Student: The target is a DUF6966 domain-containing protein from an unclassified Arthrobacter.

Target sequence: MEILSPAAEVSALNIQQPVEEIRDEILSAAAAVRAAARLENDEWRSGVAARIEELFAGVTEAGDLRERAADCLGLYGGMGSFSDVGTELMSDAVSKLRVPLVRARAFEAE

Starting nanobody sequence: DVQLVESGGGLVQPGGSLRLSCAASESNFGLHFFAWYRQGPGEQRELVAVITTSGGARYADSVKGRFTISRDNAKNMVYLLMSNLRPEDTAVYYCNRFVGGPWGQGTQVTVSS

Backbone model:
């Protein structure tokens, strides 16, 4: 059997996204929310996006990725205010951030 | 987190009021958003209220109109004034930076007749 481990197999075949790739997608999407929020003088979303960037900076462990993503996904339920429709630019940025957060929470590595 | 200490919980009757306090020793307190979260028996932790650096507040629908979050930047304190409490408000309440962890012990609020 030539398969070493899930992480090694992913690297060799470039099929699976490691912790750092999902983290970087979150960081990029959060930066887009931050930029949109600054253009619109939206202190709320600017502050939230900056905090998300801080939370994921330097994350290398699957457990941290999952836990921090779970914390952030609370933004999209219960309160309703973070994902409320605003401008098209902001609505798009907030929706795109949810995608890698969901993937991060569901990341299967233990 | 040792930096954020919750207090002020207790046993209260339905319709009663409590004020929770959160003491922070963080040097950049005024630059951060803060939040109260709660976790009821057998439930996941949920966001209750958030306060921005400028003092703007947002609330979960379940507590809107009954709870008030506030901050005192001079004292590095965050507060949650809970009014018209209901049995479903029974939970351990946590204070933290918004959004965040790590999580401390919290403070227990029990609403029971």
């Amino acid at each position: 059997m030539e398969i070493l481990s899930p992480a090694a197999e992913v690297s060799a075949l470039n099929i699976q996204q490691p912790v750092e790739e999902i983290r970087d997608e979150i960081l990029s999407a959060a930066a887009a929310v931050r930029a949109a929020a600054r253009l619109e003088n939206d202190e709320w979303r600017s502050g939230v996006a900056a905090r998300i960037e801080e939370l994921f900076a330097g994350v290398t462990e699957a457990g941290d990725l999952r836990e921090r993503a779970a914390d952030c996904l609370g933004l999209y339920g219960g309160m309703g205010s973070f994902s409320d429709v605003g401008t098209e630019l902001m609505s798009d940025a907030v929706s795109k951030l949810r995608v890698p957060l969901v993937r991060a929470r569901a990341f299967e590595a233990e | 987190d040792v930096q954020l200490v919750e207090s002020g919980g207790g046993l209260v009757q339905p319709g009663g009021s409590l004020r929770l306090s959160c003491a922070a020793s963080e040097s950049n307190f005024g630059l951060h958003f803060f939040a109260w979260y709660r976790q009821g028996p057998g439930e996941q932790r949920e966001l209750v209220a958030v306060i921005t650096t400028s003092g703007g507040a947002r609330y979960a629908d379940s507590v809107k109109g009954r709870f008030t979050i506030s901050r005192d930047n001079a004292k590095n304190m965050v507060y949650l004034l809970m009014s018209n409490l209901r049995p479903e408000d029974t939970a351990v309440y946590y204070c933290n930076r918004f959004v965040g962890g790590p999580w401390g012990q919290g403070t227990q609020v029990t609403v029971s007749s």

Tutor: Every structure and binding outcome we discuss is computed, not measured.

Student: Numbering sequentially along each chain, would F33M in the nanobody's CDR1 strengthen its grip on the target?

Tutor: The starting design, our reference, has no reliable pose, so Phe33 has no assignable contacts. The mutation weakens the predicted grip. Methionine trades a flat ring for a flexible chain, but the mutant's pose is also uncertain, so no contact explains the loss.

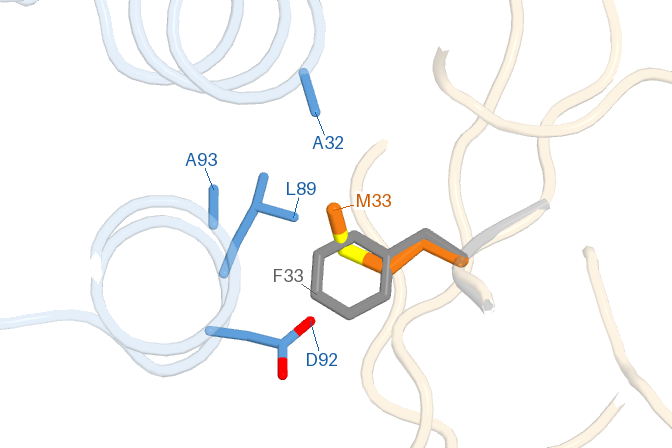
F33M with the old binder laid onto the new pose, showing the old side chain in gray, the new in orange and target Ala32, Leu89, Asp92 and Ala93 in blue. Throughout, dashed lines are the polar contacts of just the one model drawn; a bond that most other predictions lack is treated as absent in the text.

Student: Will V50Y in CDR2 let the binder engage more strongly?

Tutor: Val50 has no dependable contacts either. The mutant is predicted to engage less strongly. Tyrosine is much bulkier, but without a settled pose I can't say that crowding is the cause.

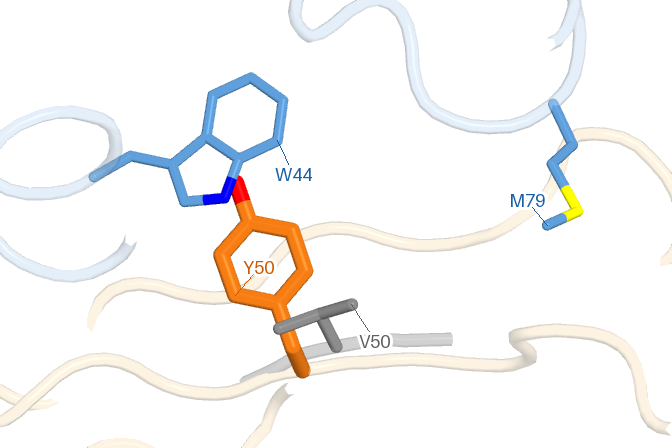
V50Y with target Trp44 and Met79.

Student: Is F33W in CDR1 a favourable change?

Tutor: Phe33's partners remain undefined. The change is predicted to be neutral, so the reference stays. Trp33 does rest against the target's Trp44 and Gly47, which suggests that this surface accommodates an aromatic ring.

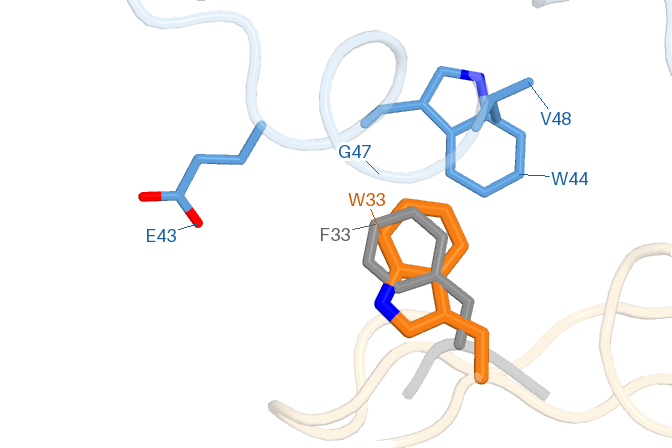
F33W with target Glu43, Trp44, Gly47 and Val48.

Student: Would G101D in CDR3 tighten the grip?

Tutor: Gly101 can't be placed against the target with confidence. The predicted grip weakens. Aspartate adds charge and restricts the backbone, but the pose stays too uncertain to blame either effect.

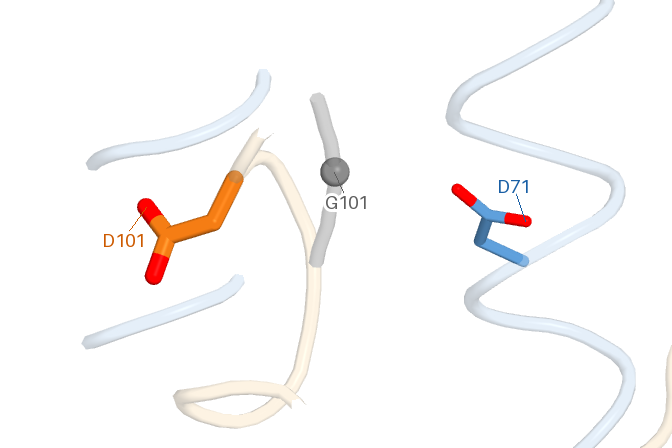
G101D with target Asp71.

Student: Will V50L in CDR2 make the binder engage more strongly?

Tutor: Val50 still has no established partner. Modelled engagement is weaker. Leucine is similarly hydrophobic but reaches farther, and no trustworthy pose emerges to show why that hurts.

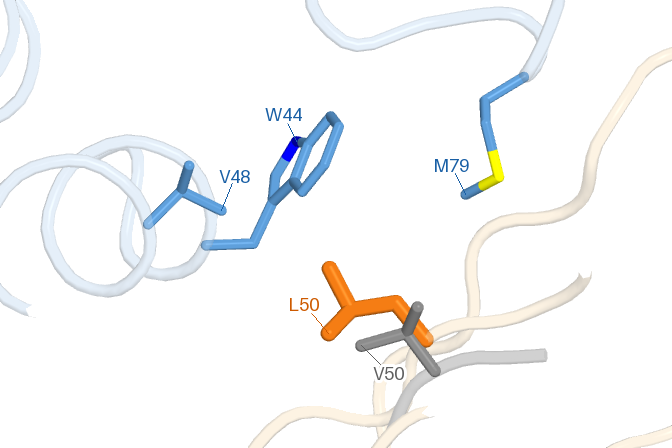
V50L with target Trp44, Val48 and Met79.

Student: Does R58K in CDR2 favour binding?

Tutor: What Arg58 touches is unresolved. The computed effect is neutral, and we keep the reference. Lysine preserves the positive charge, and the binder still doesn't settle on a site.

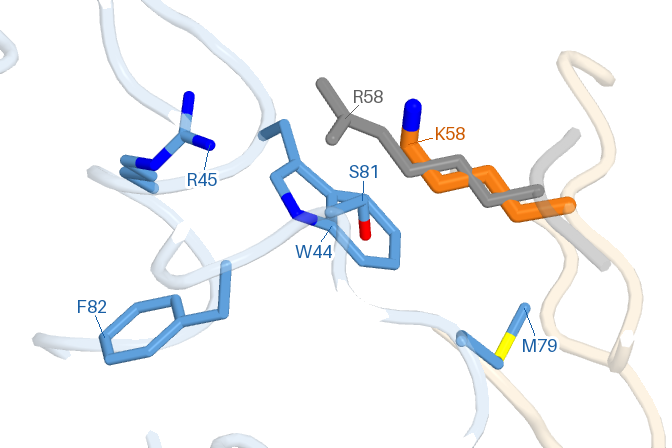
R58K with target Trp44, Arg45, Met79, Ser81 and Phe82.

Student: Would V99L in CDR3 strengthen the grip?

Tutor: Val99 has no reliable contacts. The predicted grip strengthens greatly, and this mutant becomes the reference. The binder now has a defined pose, with Leu99 packed against the target's Arg51, Leu55, Asp71 and Cys72, and its backbone hydrogen-bonded to Arg51. Leucine's extra reach probably fills a hollow between these helical residues, anchoring the loop.

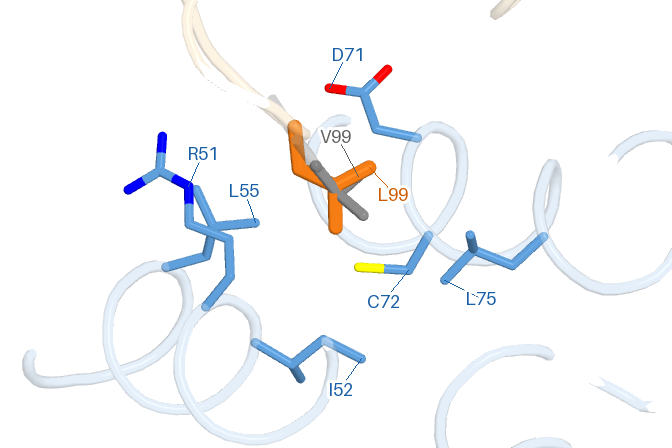
V99L with target Arg51, Ile52, Leu55, Asp71, Cys72 and Leu75.

Student: Will L99F let it engage more strongly?

Tutor: Leu99 occupies that spot among the target's Arg51, Leu55, Asp71 and Cys72. The mutant is expected to engage less strongly. Phe99 keeps those contacts and the backbone bond, and also reaches the target's Leu75. However, the binder's Val50 loses target Met79, and its Phe98 loses target Trp44. The larger ring may shift the binder, gaining locally at its neighbours' expense.

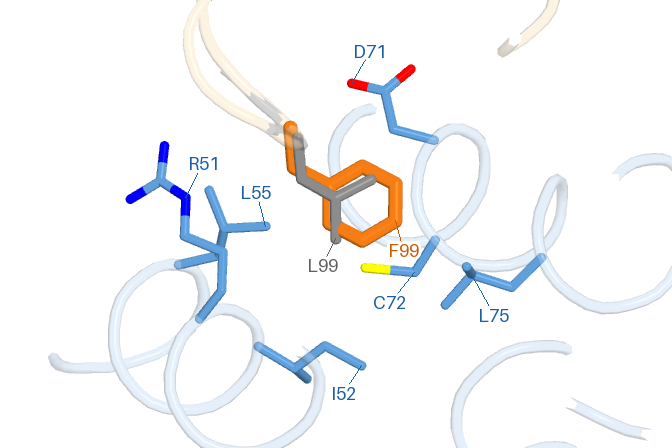
L99F with target Arg51, Ile52, Leu55, Asp71, Cys72 and Leu75.

Student: Is V50H in CDR2 favourable?

Tutor: In this reference, Val50 lies against the target's Trp44 and Met79. The change is predicted to be unfavourable. His50 retains both and adds a hydrogen bond to Trp44. But the binder's Ser54 loses its hydrogen bond to target Glu43, and its Phe98 stops packing against target Trp44 and Arg51. As tyrosine and leucine also fared worse, I suspect there is little spare room here.

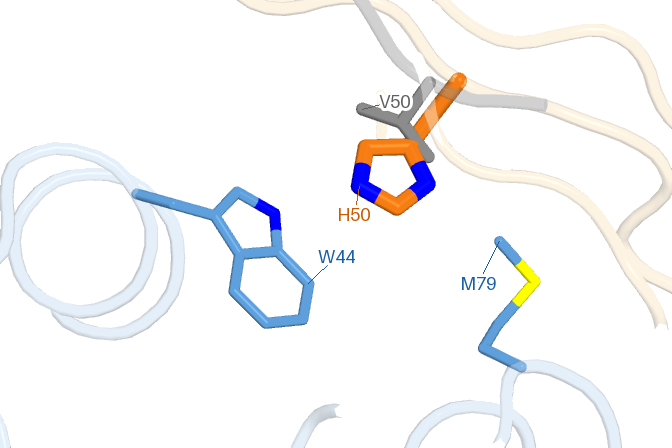
V50H with target Trp44 and Met79.

Student: Would F98L in CDR3 improve the grip?

Tutor: Phe98 packs against the target's Trp44, Val48, Arg51 and Leu75, and its backbone hydrogen-bonds to Arg51. Predicted binding stays roughly where it was, so Phe98 remains. Leu98 keeps the backbone bond but packs only on Trp44. Next door, the binder's Leu99 gains target Leu75 and loses its own backbone bond to Arg51. The loop seems able to resettle around a smaller hydrophobic residue.

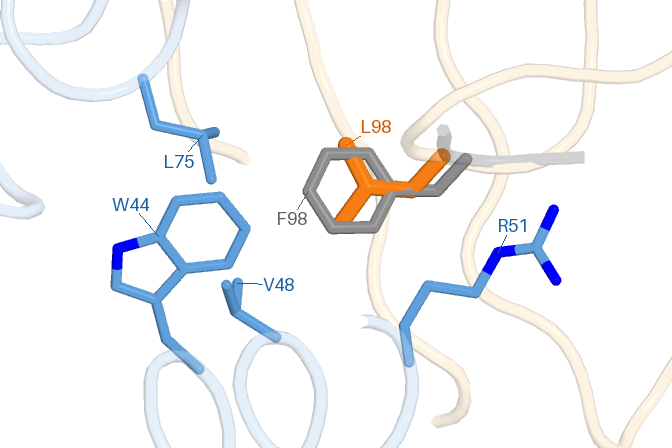
F98L with target Trp44, Val48, Arg51 and Leu75.

Student: Will R97K in CDR3 give stronger engagement?

Tutor: Arg97 forms a salt bridge with the target's Glu54, while sitting near the like charge of target Arg51. Computed engagement is weaker. Lys97 loses the bridge but stays near Arg51, and new packing of the binder's Thr52 on target Trp44 doesn't compensate. Arginine's longer reach and broad charged tip probably let it pair with Glu54 and offset the repulsion.

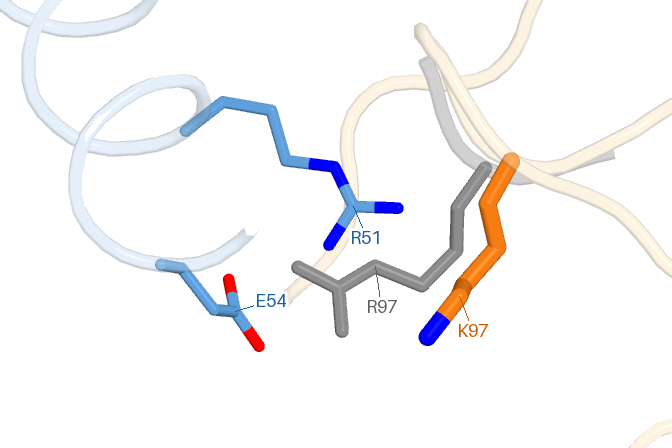
R97K with target Arg51 and Glu54.

Student: Is R58H in CDR2 a favourable change?

Tutor: Arg58 now leans on the target's Trp44 and hydrogen-bonds to its Ser81. The prediction is favourable, and this mutant becomes the reference. His58 keeps both interactions, while the binder's framework residue Asp61 gains packing on target Gly78 and a hydrogen bond to the backbone of target Gly80. A compact ring may do arginine's job while letting the framework sit closer.

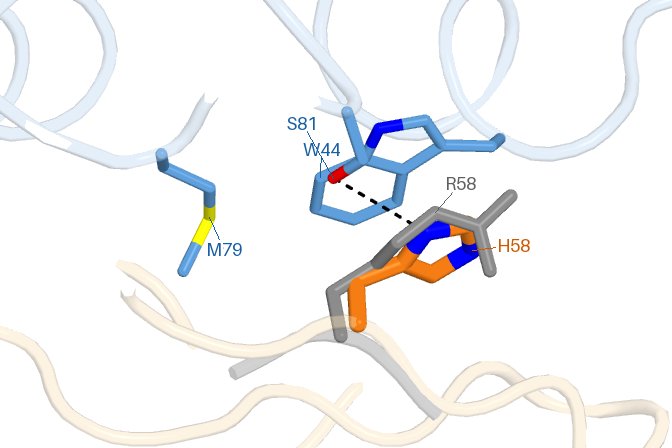
R58H with target Trp44, Met79 and Ser81.

Student: Would Y59M in CDR2 strengthen the grip?

Tutor: Tyr59 only grazes the target's loop at Gly78 and Met79. The modelled grip becomes much stronger, so we carry this mutation forward too. Met59 just brushes Met79. Elsewhere, the binder's Arg97 gains packing on target Arg51, and its Val50 loses target Met79. These small shifts don't explain so large a gain, and the effect may be indirect.

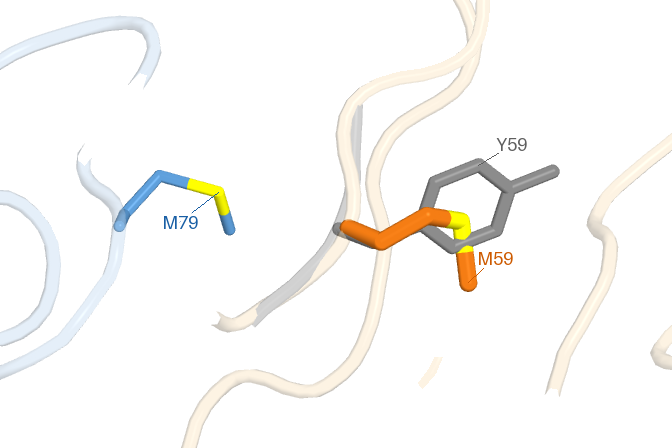
Y59M with target Met79.

Student: Will S54A in CDR2 let the binder engage more strongly?

Tutor: Ser54 hydrogen-bonds to the target's Glu43. The mutant is predicted to engage about as strongly, and the reference stays. Ala54 lacks the hydroxyl and hardly reaches Glu43. That bond apparently adds little, perhaps because water can replace it.

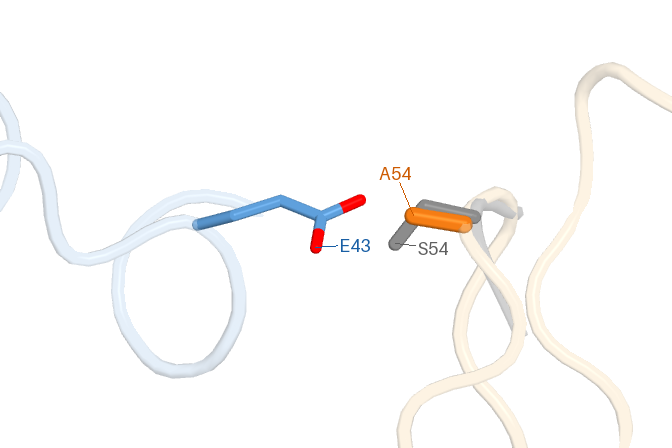
S54A with target Glu43.

Student: Does F33N in CDR1 favour binding?

Tutor: Phe33 now rests on the target's Trp44 and Gly47. The change is predicted to be very unfavourable. Asn33 makes no lasting contact with the target. Glycine leaves a flat patch on a helix, which a broad ring can probably cover better than a short polar group. That fits the earlier, less certain results, where tryptophan was tolerated and methionine fared worse.

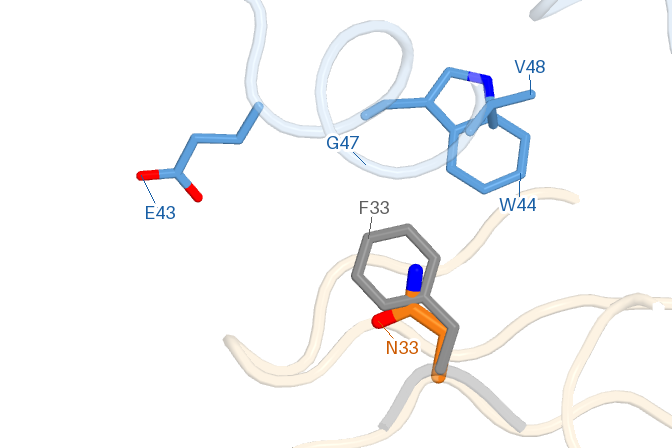
F33N with target Glu43, Trp44, Gly47 and Val48.

Student: Would V50L strengthen the grip in the current reference?

Tutor: Here Val50 packs on the target's Trp44. The predicted grip weakens sharply. Leu50 only skims the target's Trp44, Val48 and Met79. The binder's Phe33 gains target Val48, but its His58 loses the hydrogen bond to target Ser81. As with the other larger replacements, the likely problem is shape: compact valine seems to let its neighbours seat properly.

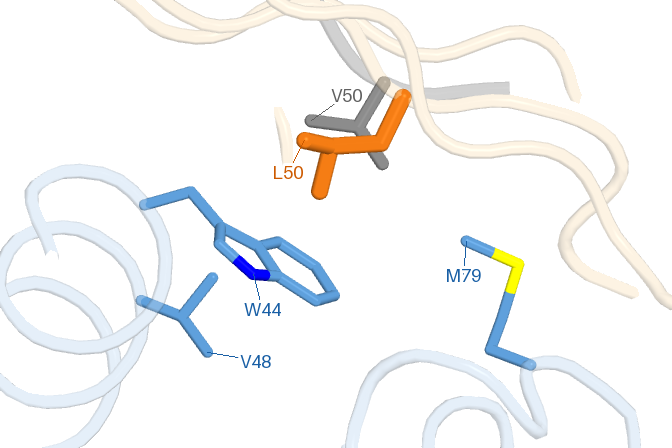
V50L with target Trp44, Val48 and Met79.

Student: Will H58T in CDR2 make the binder engage more strongly?

Tutor: His58 packs against the target's Trp44 and hydrogen-bonds to its Ser81. Predicted engagement is far weaker. Thr58 packs on Trp44 and Met79 but loses the Ser81 bond. The binder's Thr52 gains target Glu43 and its Phe98 regains target Trp44, while its Arg97 stops packing on target Arg51. Threonine is probably too short to bridge Trp44 and Ser81 as histidine and arginine do.

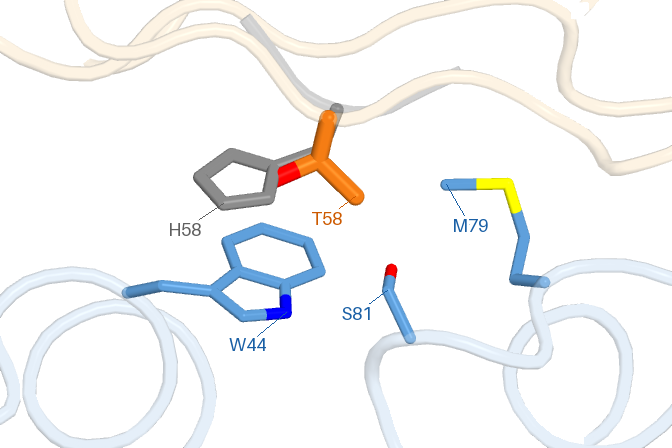
H58T with target Trp44, Met79 and Ser81.

Student: Which design comes out best overall?

Tutor: The one carrying V99L, R58H and Y59M. It is predicted to bind far better than the starting design, with a confidently modelled interface.

Final sequence: DVQLVESGGGLVQPGGSLRLSCAASESNFGLHFFAWYRQGPGEQRELVAVITTSGGAHMADSVKGRFTISRDNAKNMVYLLMSNLRPEDTAVYYCNRFLGGPWGQGTQVTVSS

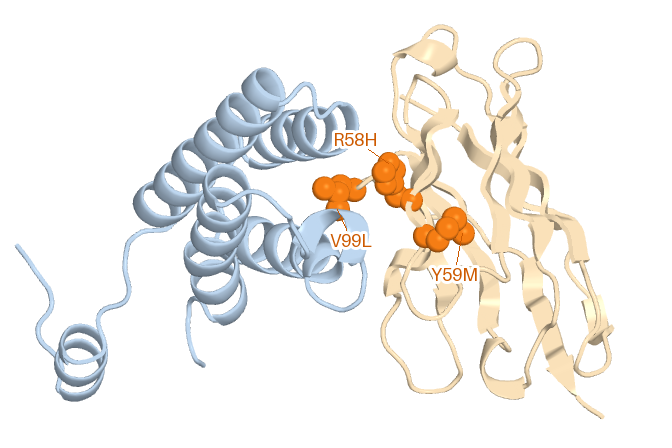
The whole final complex, with the target in pale blue, the binder in pale orange and side chains that differ from the start as orange spheres.

Student: What does this target want from a binder?

Tutor: The predictions favour hydrophobic packing around the target's Trp44 and in the hollow between its Arg51, Leu55, Asp71 and Cys72. For that hollow they favour leucine at binder position 99, over valine or phenylalanine. Beside it, position 98 accepts phenylalanine or leucine, and in the final design both 98 and 99 hydrogen-bond through their backbones to target Arg51. Binder position 97 does better with arginine, which reaches target Glu54.

Around target Trp44, they favour an aromatic ring at binder position 33, a compact valine at 50, and histidine at 58, which also bonds to target Ser81. Methionine is preferred to tyrosine at 59, for unclear reasons. The binder's framework completes the interface, with Leu47 on target Met79 and Asp61 against target Gly78 and Gly80, while its Ser54 hydroxyl appears dispensable.

The predictions argue against larger residues at binder position 50, losing the ring at 33, threonine at 58, lysine at 97 and, less certainly, aspartate at 101. They also warn against gaining a contact at the cost of those around it.